# Side-chain replacements in a minibinder against FliT

The target was the flagellar protein FliT from Azoarcus.

Target sequence: MSALQHFQAMAECAAQMREAAVAHDWDKLTALEKDLAAMRDTARANIDPAGITDAAERETILGLLQQILDDEVTIRSHADPWMESTRKWLAQANRGKAMKNAYSRLDF

Starting binder: PAARLLKALARRGLLSEEEVIKILLAEPQYISRTLRRTTRIIRRIIRLLRGDRDGDRDDFDDRDQ

All structures and effects on binding described here came from computational prediction, not from laboratory tests.

## 1. S32L and T34S

The S32L/T34S mutant had higher predicted affinity than the starting binder and became the parent sequence. In the binder's second helix, Ser32 had only grazed the target, whereas the larger, nonpolar Leu32 lay against target Ala79, Asp80 and Met83. Ser34 kept the threonine's hydrogen bonds to target Glu33 and Arg40. The added packing may have helped, but neither replacement was tested alone.

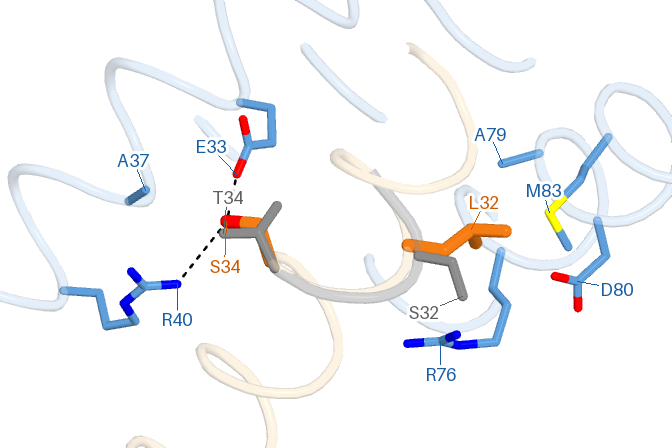
S32L and T34S near target Glu33, Arg40, Ala79 and Met83, with old side chains gray, new ones orange and target residues blue. These views use one predicted model apiece and draw its polar contacts as dashes; the text goes by what most predictions agree on, which may be fewer bonds.

## 2. R37E and L49D

The R37E/L49D mutant was predicted to perform far worse than the parent sequence and was discarded. Binder Arg37 had rested against target Arg40, and binder Leu49 among target Pro49, Ile52, Arg58, Ile61 and Leu62. The mutant could not be placed reliably on the target. A carboxylate in the leucine's largely nonpolar site was a plausible cause, although R37E may have contributed.

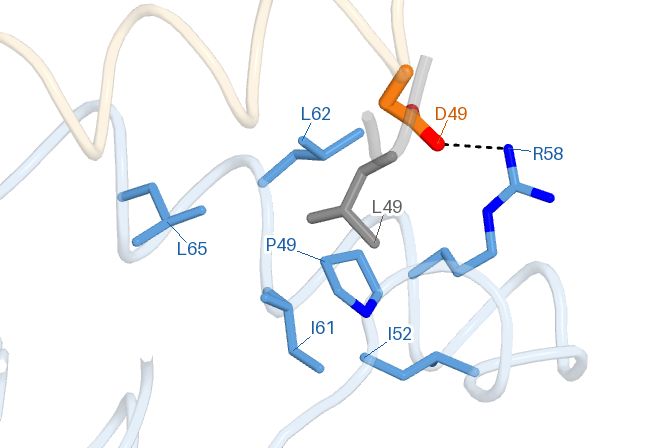
L49D beside target Pro49, Ile52, Arg58, Ile61 and Leu62.

## 3. F60R

With F60R, the binder was modelled as binding about as tightly as the parent sequence, which was retained. Phe60, in the binder's terminal loop, had only brushed target Arg44, and the arginine found no lasting partner.

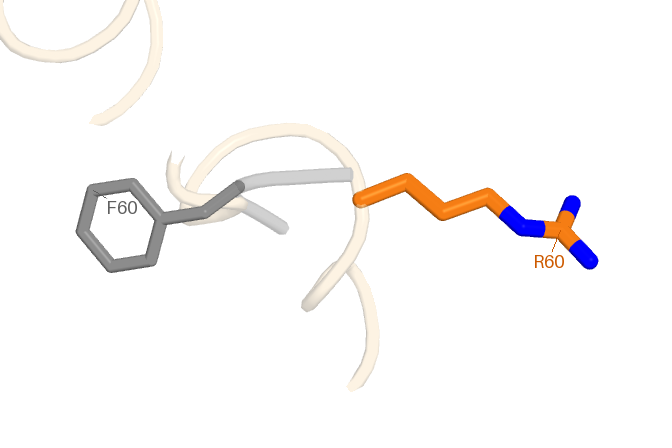
F60R, with the old binder superimposed on the new pose and no target residue close enough to draw.

## 4. L25Y

After L25Y, the predicted interface was plausibly as stable as before, and the parent sequence stood. Binder Leu25 had touched target Thr86 and Leu90. Tyrosine kept Thr86 and exchanged Leu90 for packing and a hydrogen bond with target Arg87, apparently an even trade.

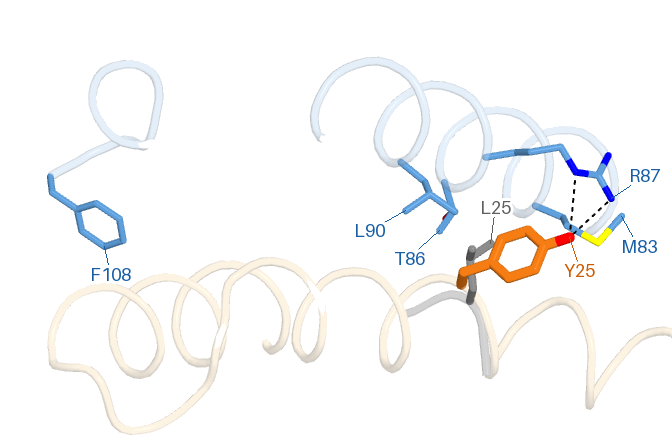
L25Y near target Thr86, Arg87 and Leu90.

## 5. I21R and E27R

For the binder carrying I21R and E27R, predicted association was favored over that of the parent sequence, and both replacements were carried forward. Binder Glu27 had sat near the like-charged target Asp27. Arginine formed a salt bridge there while still lying against target Thr30 and Trp82. Binder Arg21 kept the isoleucine's contact with target Leu90 but brought positive charge near target Arg87. Turning repulsion into attraction at position 27 was the likelier benefit, though it was not isolated.

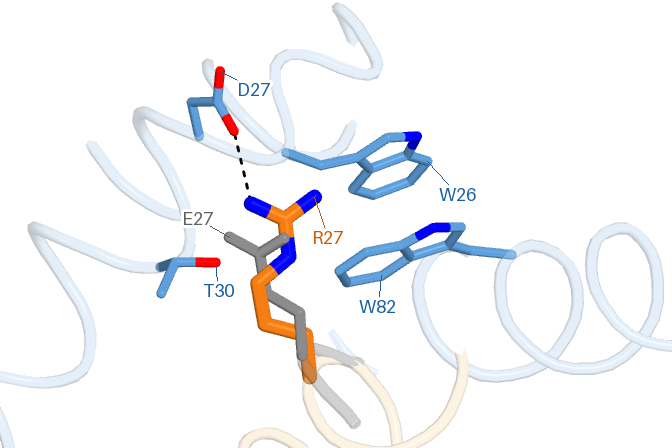
E27R beside target Asp27, Thr30 and Trp82.

## 6. K7E

With K7E, the binder was expected to bind about as tightly as before, so the replacement was not kept. In the binder's first helix, Lys7 had scarcely reached target Trp89. Glutamate settled against that ring but formed no salt bridge.

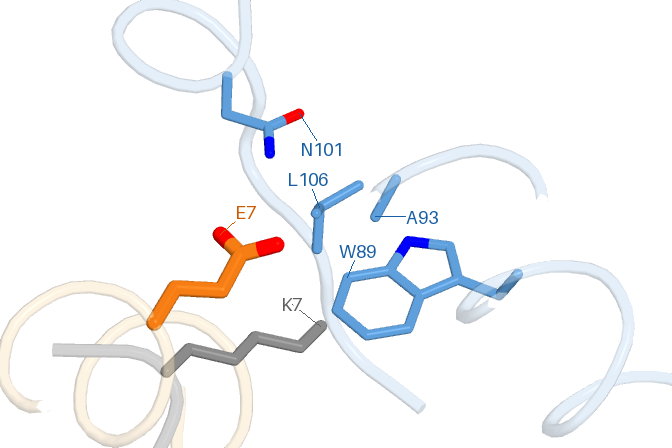
K7E near target Trp89, with the old binder superimposed on the new pose.

## 7. R21Q and R37Y

The R21Q/R37Y mutant roughly matched the parent sequence in predicted affinity and was set aside. Binder Gln21 still touched target Leu90, and binder Tyr37 lay along target Arg40 and hydrogen-bonded to target Arg44. Both replacements removed a positive charge near a target arginine, but contacts lost elsewhere, including binder Arg27 with target Trp82, may have offset any relief.

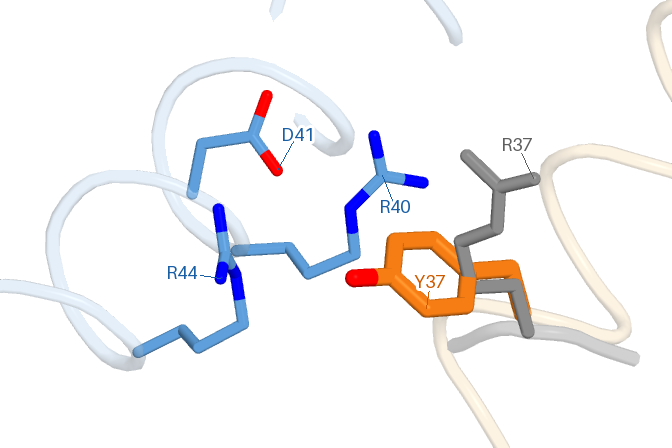
R37Y beside target Arg40 and Arg44.

## 8. S34W and T38Y

The S34W/T38Y mutant was computed to perform far worse than the parent sequence and was dropped. Binder Ser34 and Thr38 had both hydrogen-bonded to target Arg40. The aromatic replacements lost those bonds, although Trp34 reached target Leu36 and Ala37, and Tyr38 reached target Met10. Binder Arg27 and Ile31 also left target Trp82, suggesting that two bulky rings one helical turn apart had shifted the helix.

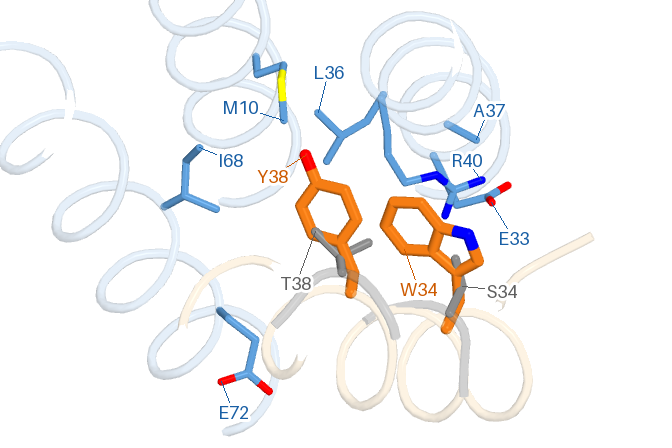
S34W and T38Y among target Met10, Glu33, Leu36, Ala37 and Arg40.

## 9. Y30M

With Y30M, the binder was predicted to hold the target much as the parent sequence did, and the replacement was left out. Binder Tyr30 had leaned on target Glu33, which methionine hardly reached, so that contact seemed dispensable.

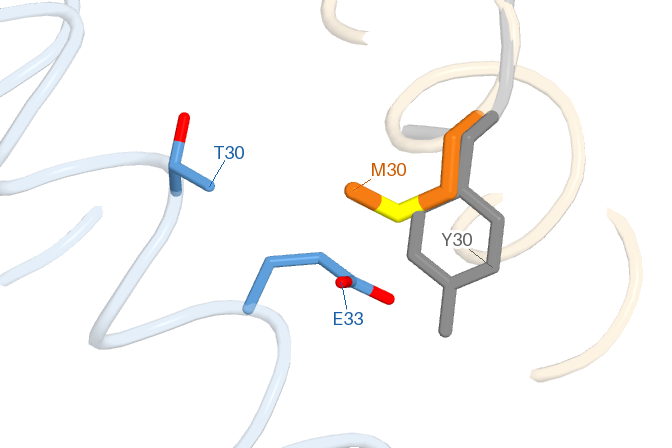
Y30M near target Thr30 and Glu33.

## 10. S34Q and I41Y

The modelled interface after S34Q and I41Y was about as stable as before, leaving the parent sequence unchanged. Binder Gln34 retained a hydrogen bond to target Arg40 but lost the serine's bond to target Glu33. Binder Tyr41 added target Ala43 to the isoleucine's contacts with target Arg40 and Arg44. Position 34 thus appeared to accept a longer, flexible polar side chain.

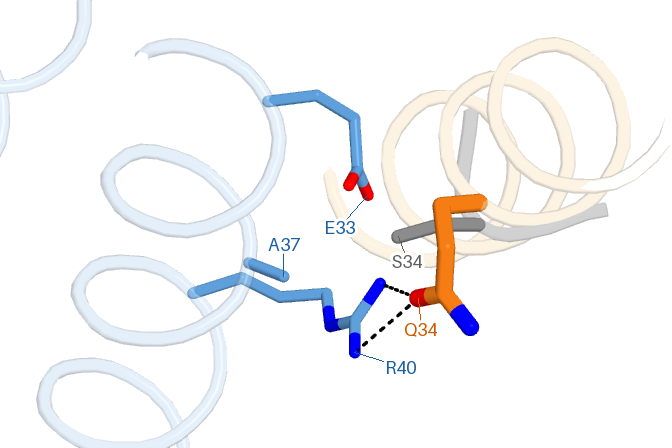
S34Q near target Glu33, Ala37 and Arg40.

## 11. P28L

For the binder carrying P28L, association was predicted to be more favorable, and this mutant became the parent sequence. Binder Pro28 had contacted target Trp82 and Met83; leucine kept both and also reached target Trp26. It probably filled this hydrophobic patch better, and removing proline may have suited the helix. Elsewhere, binder Glu18 gained a salt bridge to target Lys97.

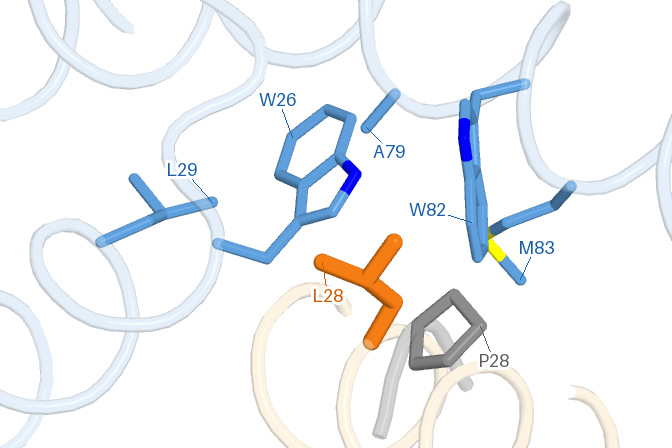
P28L among target Trp26, Trp82 and Met83.

## 12. K22A and L32S

With K22A and L32S, the binder was expected to bind about as tightly as the parent sequence, which was kept. Binder Ala22 gave up most of the lysine's contact with target Leu90. Binder Ser32 exchanged packing on target Arg76, Ala79 and Met83 for hydrogen bonds to Arg76. Leucine was therefore apparently not essential in this background.

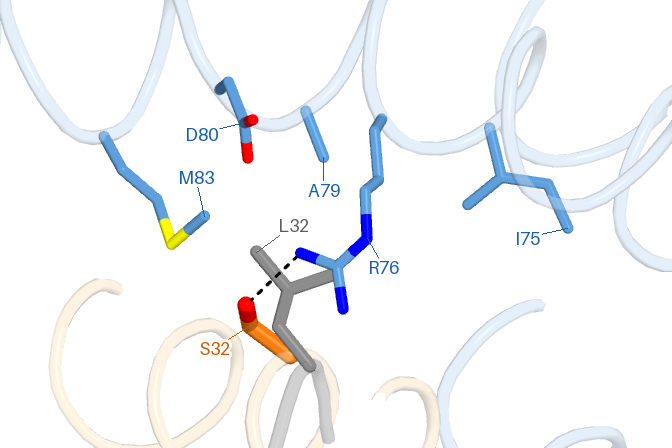
L32S near target Arg76, Ala79 and Met83.

## 13. R21N and T38V

Predicted affinity was essentially unchanged in the R21N/T38V mutant, which was not adopted. Binder Arg21 had spanned target Thr86, Trp89 and Leu90, whereas the shorter asparagine reached only Thr86. Binder Val38 lost the threonine's hydrogen bond to target Arg40 but still lay against it and target Leu36. Shape seemed to matter more than the hydroxyl at position 38.

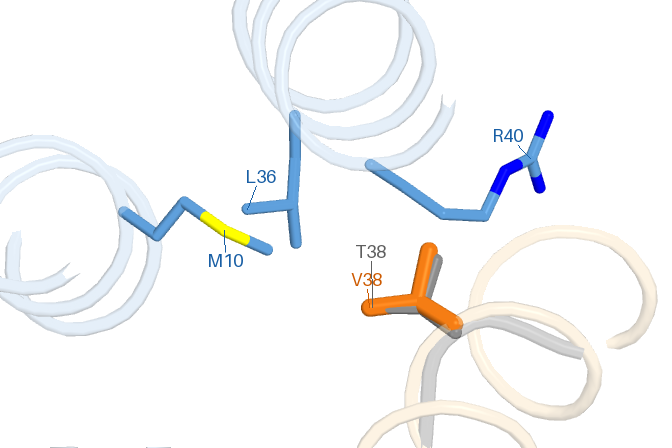
T38V beside target Met10, Leu36 and Arg40.

## 14. R4L and L49Q

The R4L/L49Q mutant performed on par with the parent sequence in the prediction and was not kept. Binder position 4 only skimmed target Asp27 with either side chain. Binder Gln49 lost the leucine's contact with target Ile52, but lay against target Arg58 and Leu62 and hydrogen-bonded to the backbone of target Pro49. The site evidently tolerated a neutral polar group with a partner available.

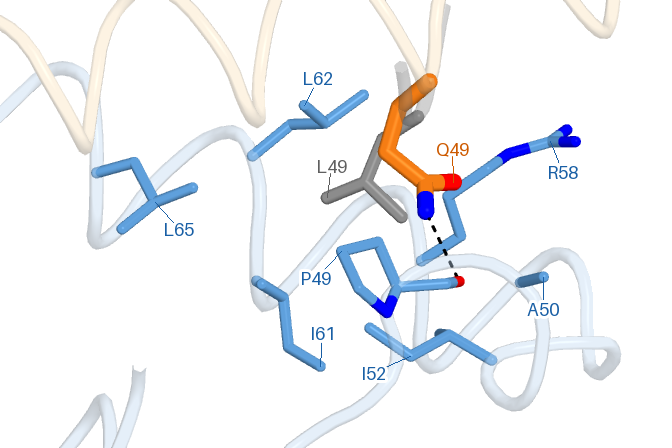
L49Q near target Pro49, Ile52, Arg58 and Leu62.

## 15. A3T and I31T

With A3T and I31T, the binder was predicted to bind more tightly, and this mutant became the parent sequence. Binder Thr3 added a side-chain hydrogen bond to the alanine's backbone bond with target Asp27. Binder Thr31 kept the isoleucine's contacts with target Leu29 and Glu33 and hydrogen-bonded to target Thr30. Binder Arg36 also gained a salt bridge to target Glu72. Both hydroxyls found polar partners, but their separate contributions were unknown.

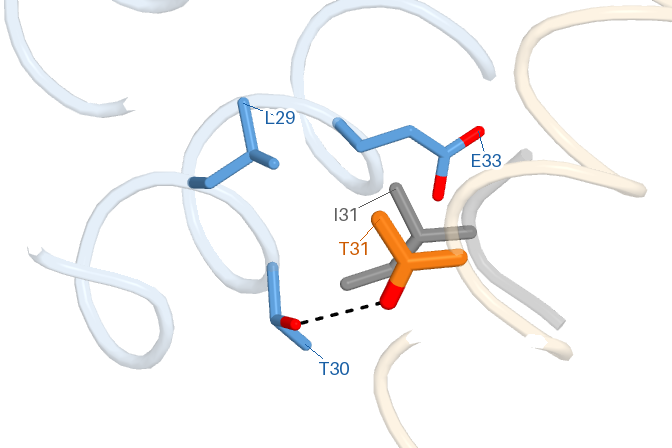
I31T beside target Leu29, Thr30 and Glu33.

## 16. T38V and T39V

After T38V and T39V, the computed interface was plausibly as stable as before, and the threonines were retained. Binder Thr38 and Thr39 had hydrogen-bonded to target Arg40 and Glu72, respectively. The similarly shaped valines lost these bonds but preserved the packing on target Leu36, Arg40, Leu69 and Glu72, which apparently sufficed.

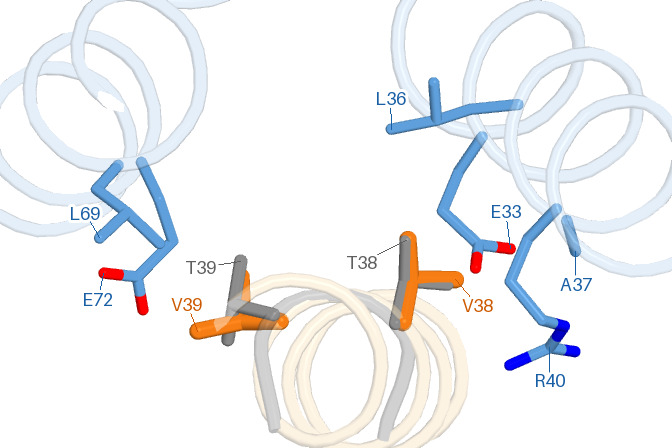
T38V and T39V near target Leu36, Arg40, Leu69 and Glu72.

## 17. R21A and L35A

For the binder carrying R21A and L35A, predicted association was on par with the parent sequence, which remained in place. Binder Ala21 still touched target Trp89 and Leu90, and met target Phe108 instead of Thr86. Binder Ala35 surrendered the leucine's packing on target Met17, Glu72 and Ile75, and salt bridges to target Glu72 and Lys97 disappeared. The contacts did not explain why these losses cost so little.

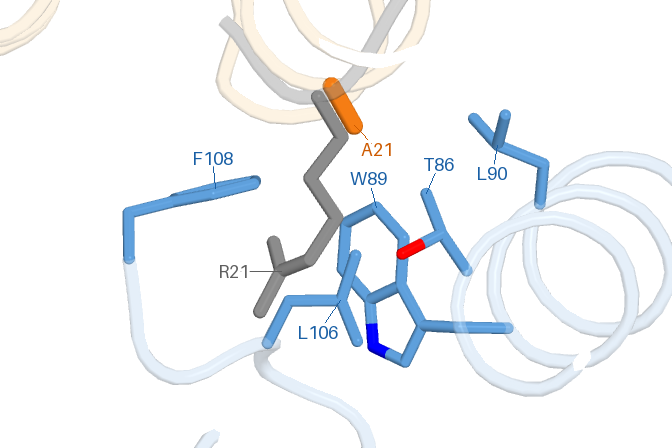
R21A near target Trp89, Leu90 and Phe108.

## 18. L49V

With L49V, the binder was expected to bind about as tightly as before, and leucine was kept. The shorter binder Val49 no longer reached target Ile52 or Ile61 but still touched target Pro49, Arg58 and Leu62, so partial filling of this site seemed adequate.

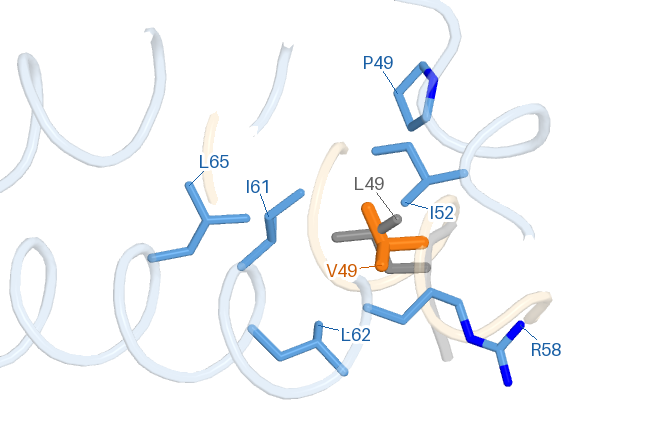
L49V among target Pro49, Ile52, Arg58, Ile61 and Leu62.

## The resulting design

The best design was the mutant from trial 15, carrying A3T, I21R, E27R, P28L, I31T, S32L and T34S. Its interface was modelled with confidence, and it was predicted to bind far better than the starting binder.

Final binder: PATRLLKALARRGLLSEEEVRKILLARLQYTLRSLRRTTRIIRRIIRLLRGDRDGDRDDFDDRDQ

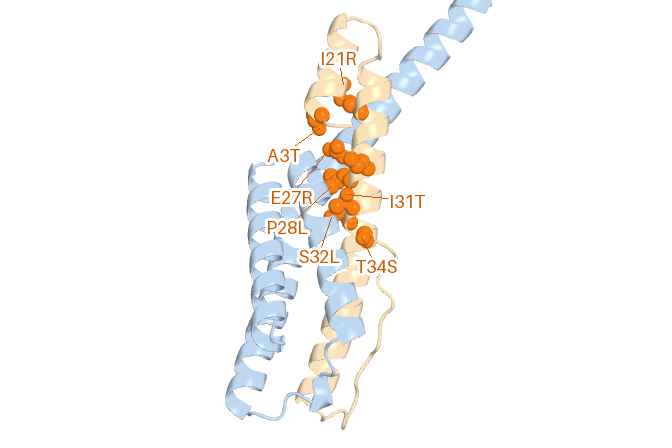
The final complex, with the target pale blue, the binder pale orange and side chains that differ from the start shown as orange spheres.

## What the predictions favored

The binder's second helix carried most of the interface, and the predictions favored nonpolar packing at both ends of it. The clearest single gain was binder Leu28 against target Trp26, Trp82 and Met83. At the other end, binder Ile42, Ile45 and Ile46, which were never varied, covered the surface around target Leu65. Binder position 49 accepted leucine, valine or glutamine.

Around target Asp27 and Thr30, the predictions favored complementary polar groups: arginine at binder position 27 and threonines at 3 and 31, each introduced as part of a pair. Facing target Glu33, Leu36, Arg40 and Glu72, serine, threonine or glutamine suited binder position 34, and compact threonine or valine suited 38 and 39. Binder positions 7, 21, 30 and 60 showed little preference among the residues tried.

The combinations to avoid were large aromatic rings at both binder positions 34 and 38, and acidic residues at both 37 and 49, where charge in the nonpolar site around position 49 was the likelier problem.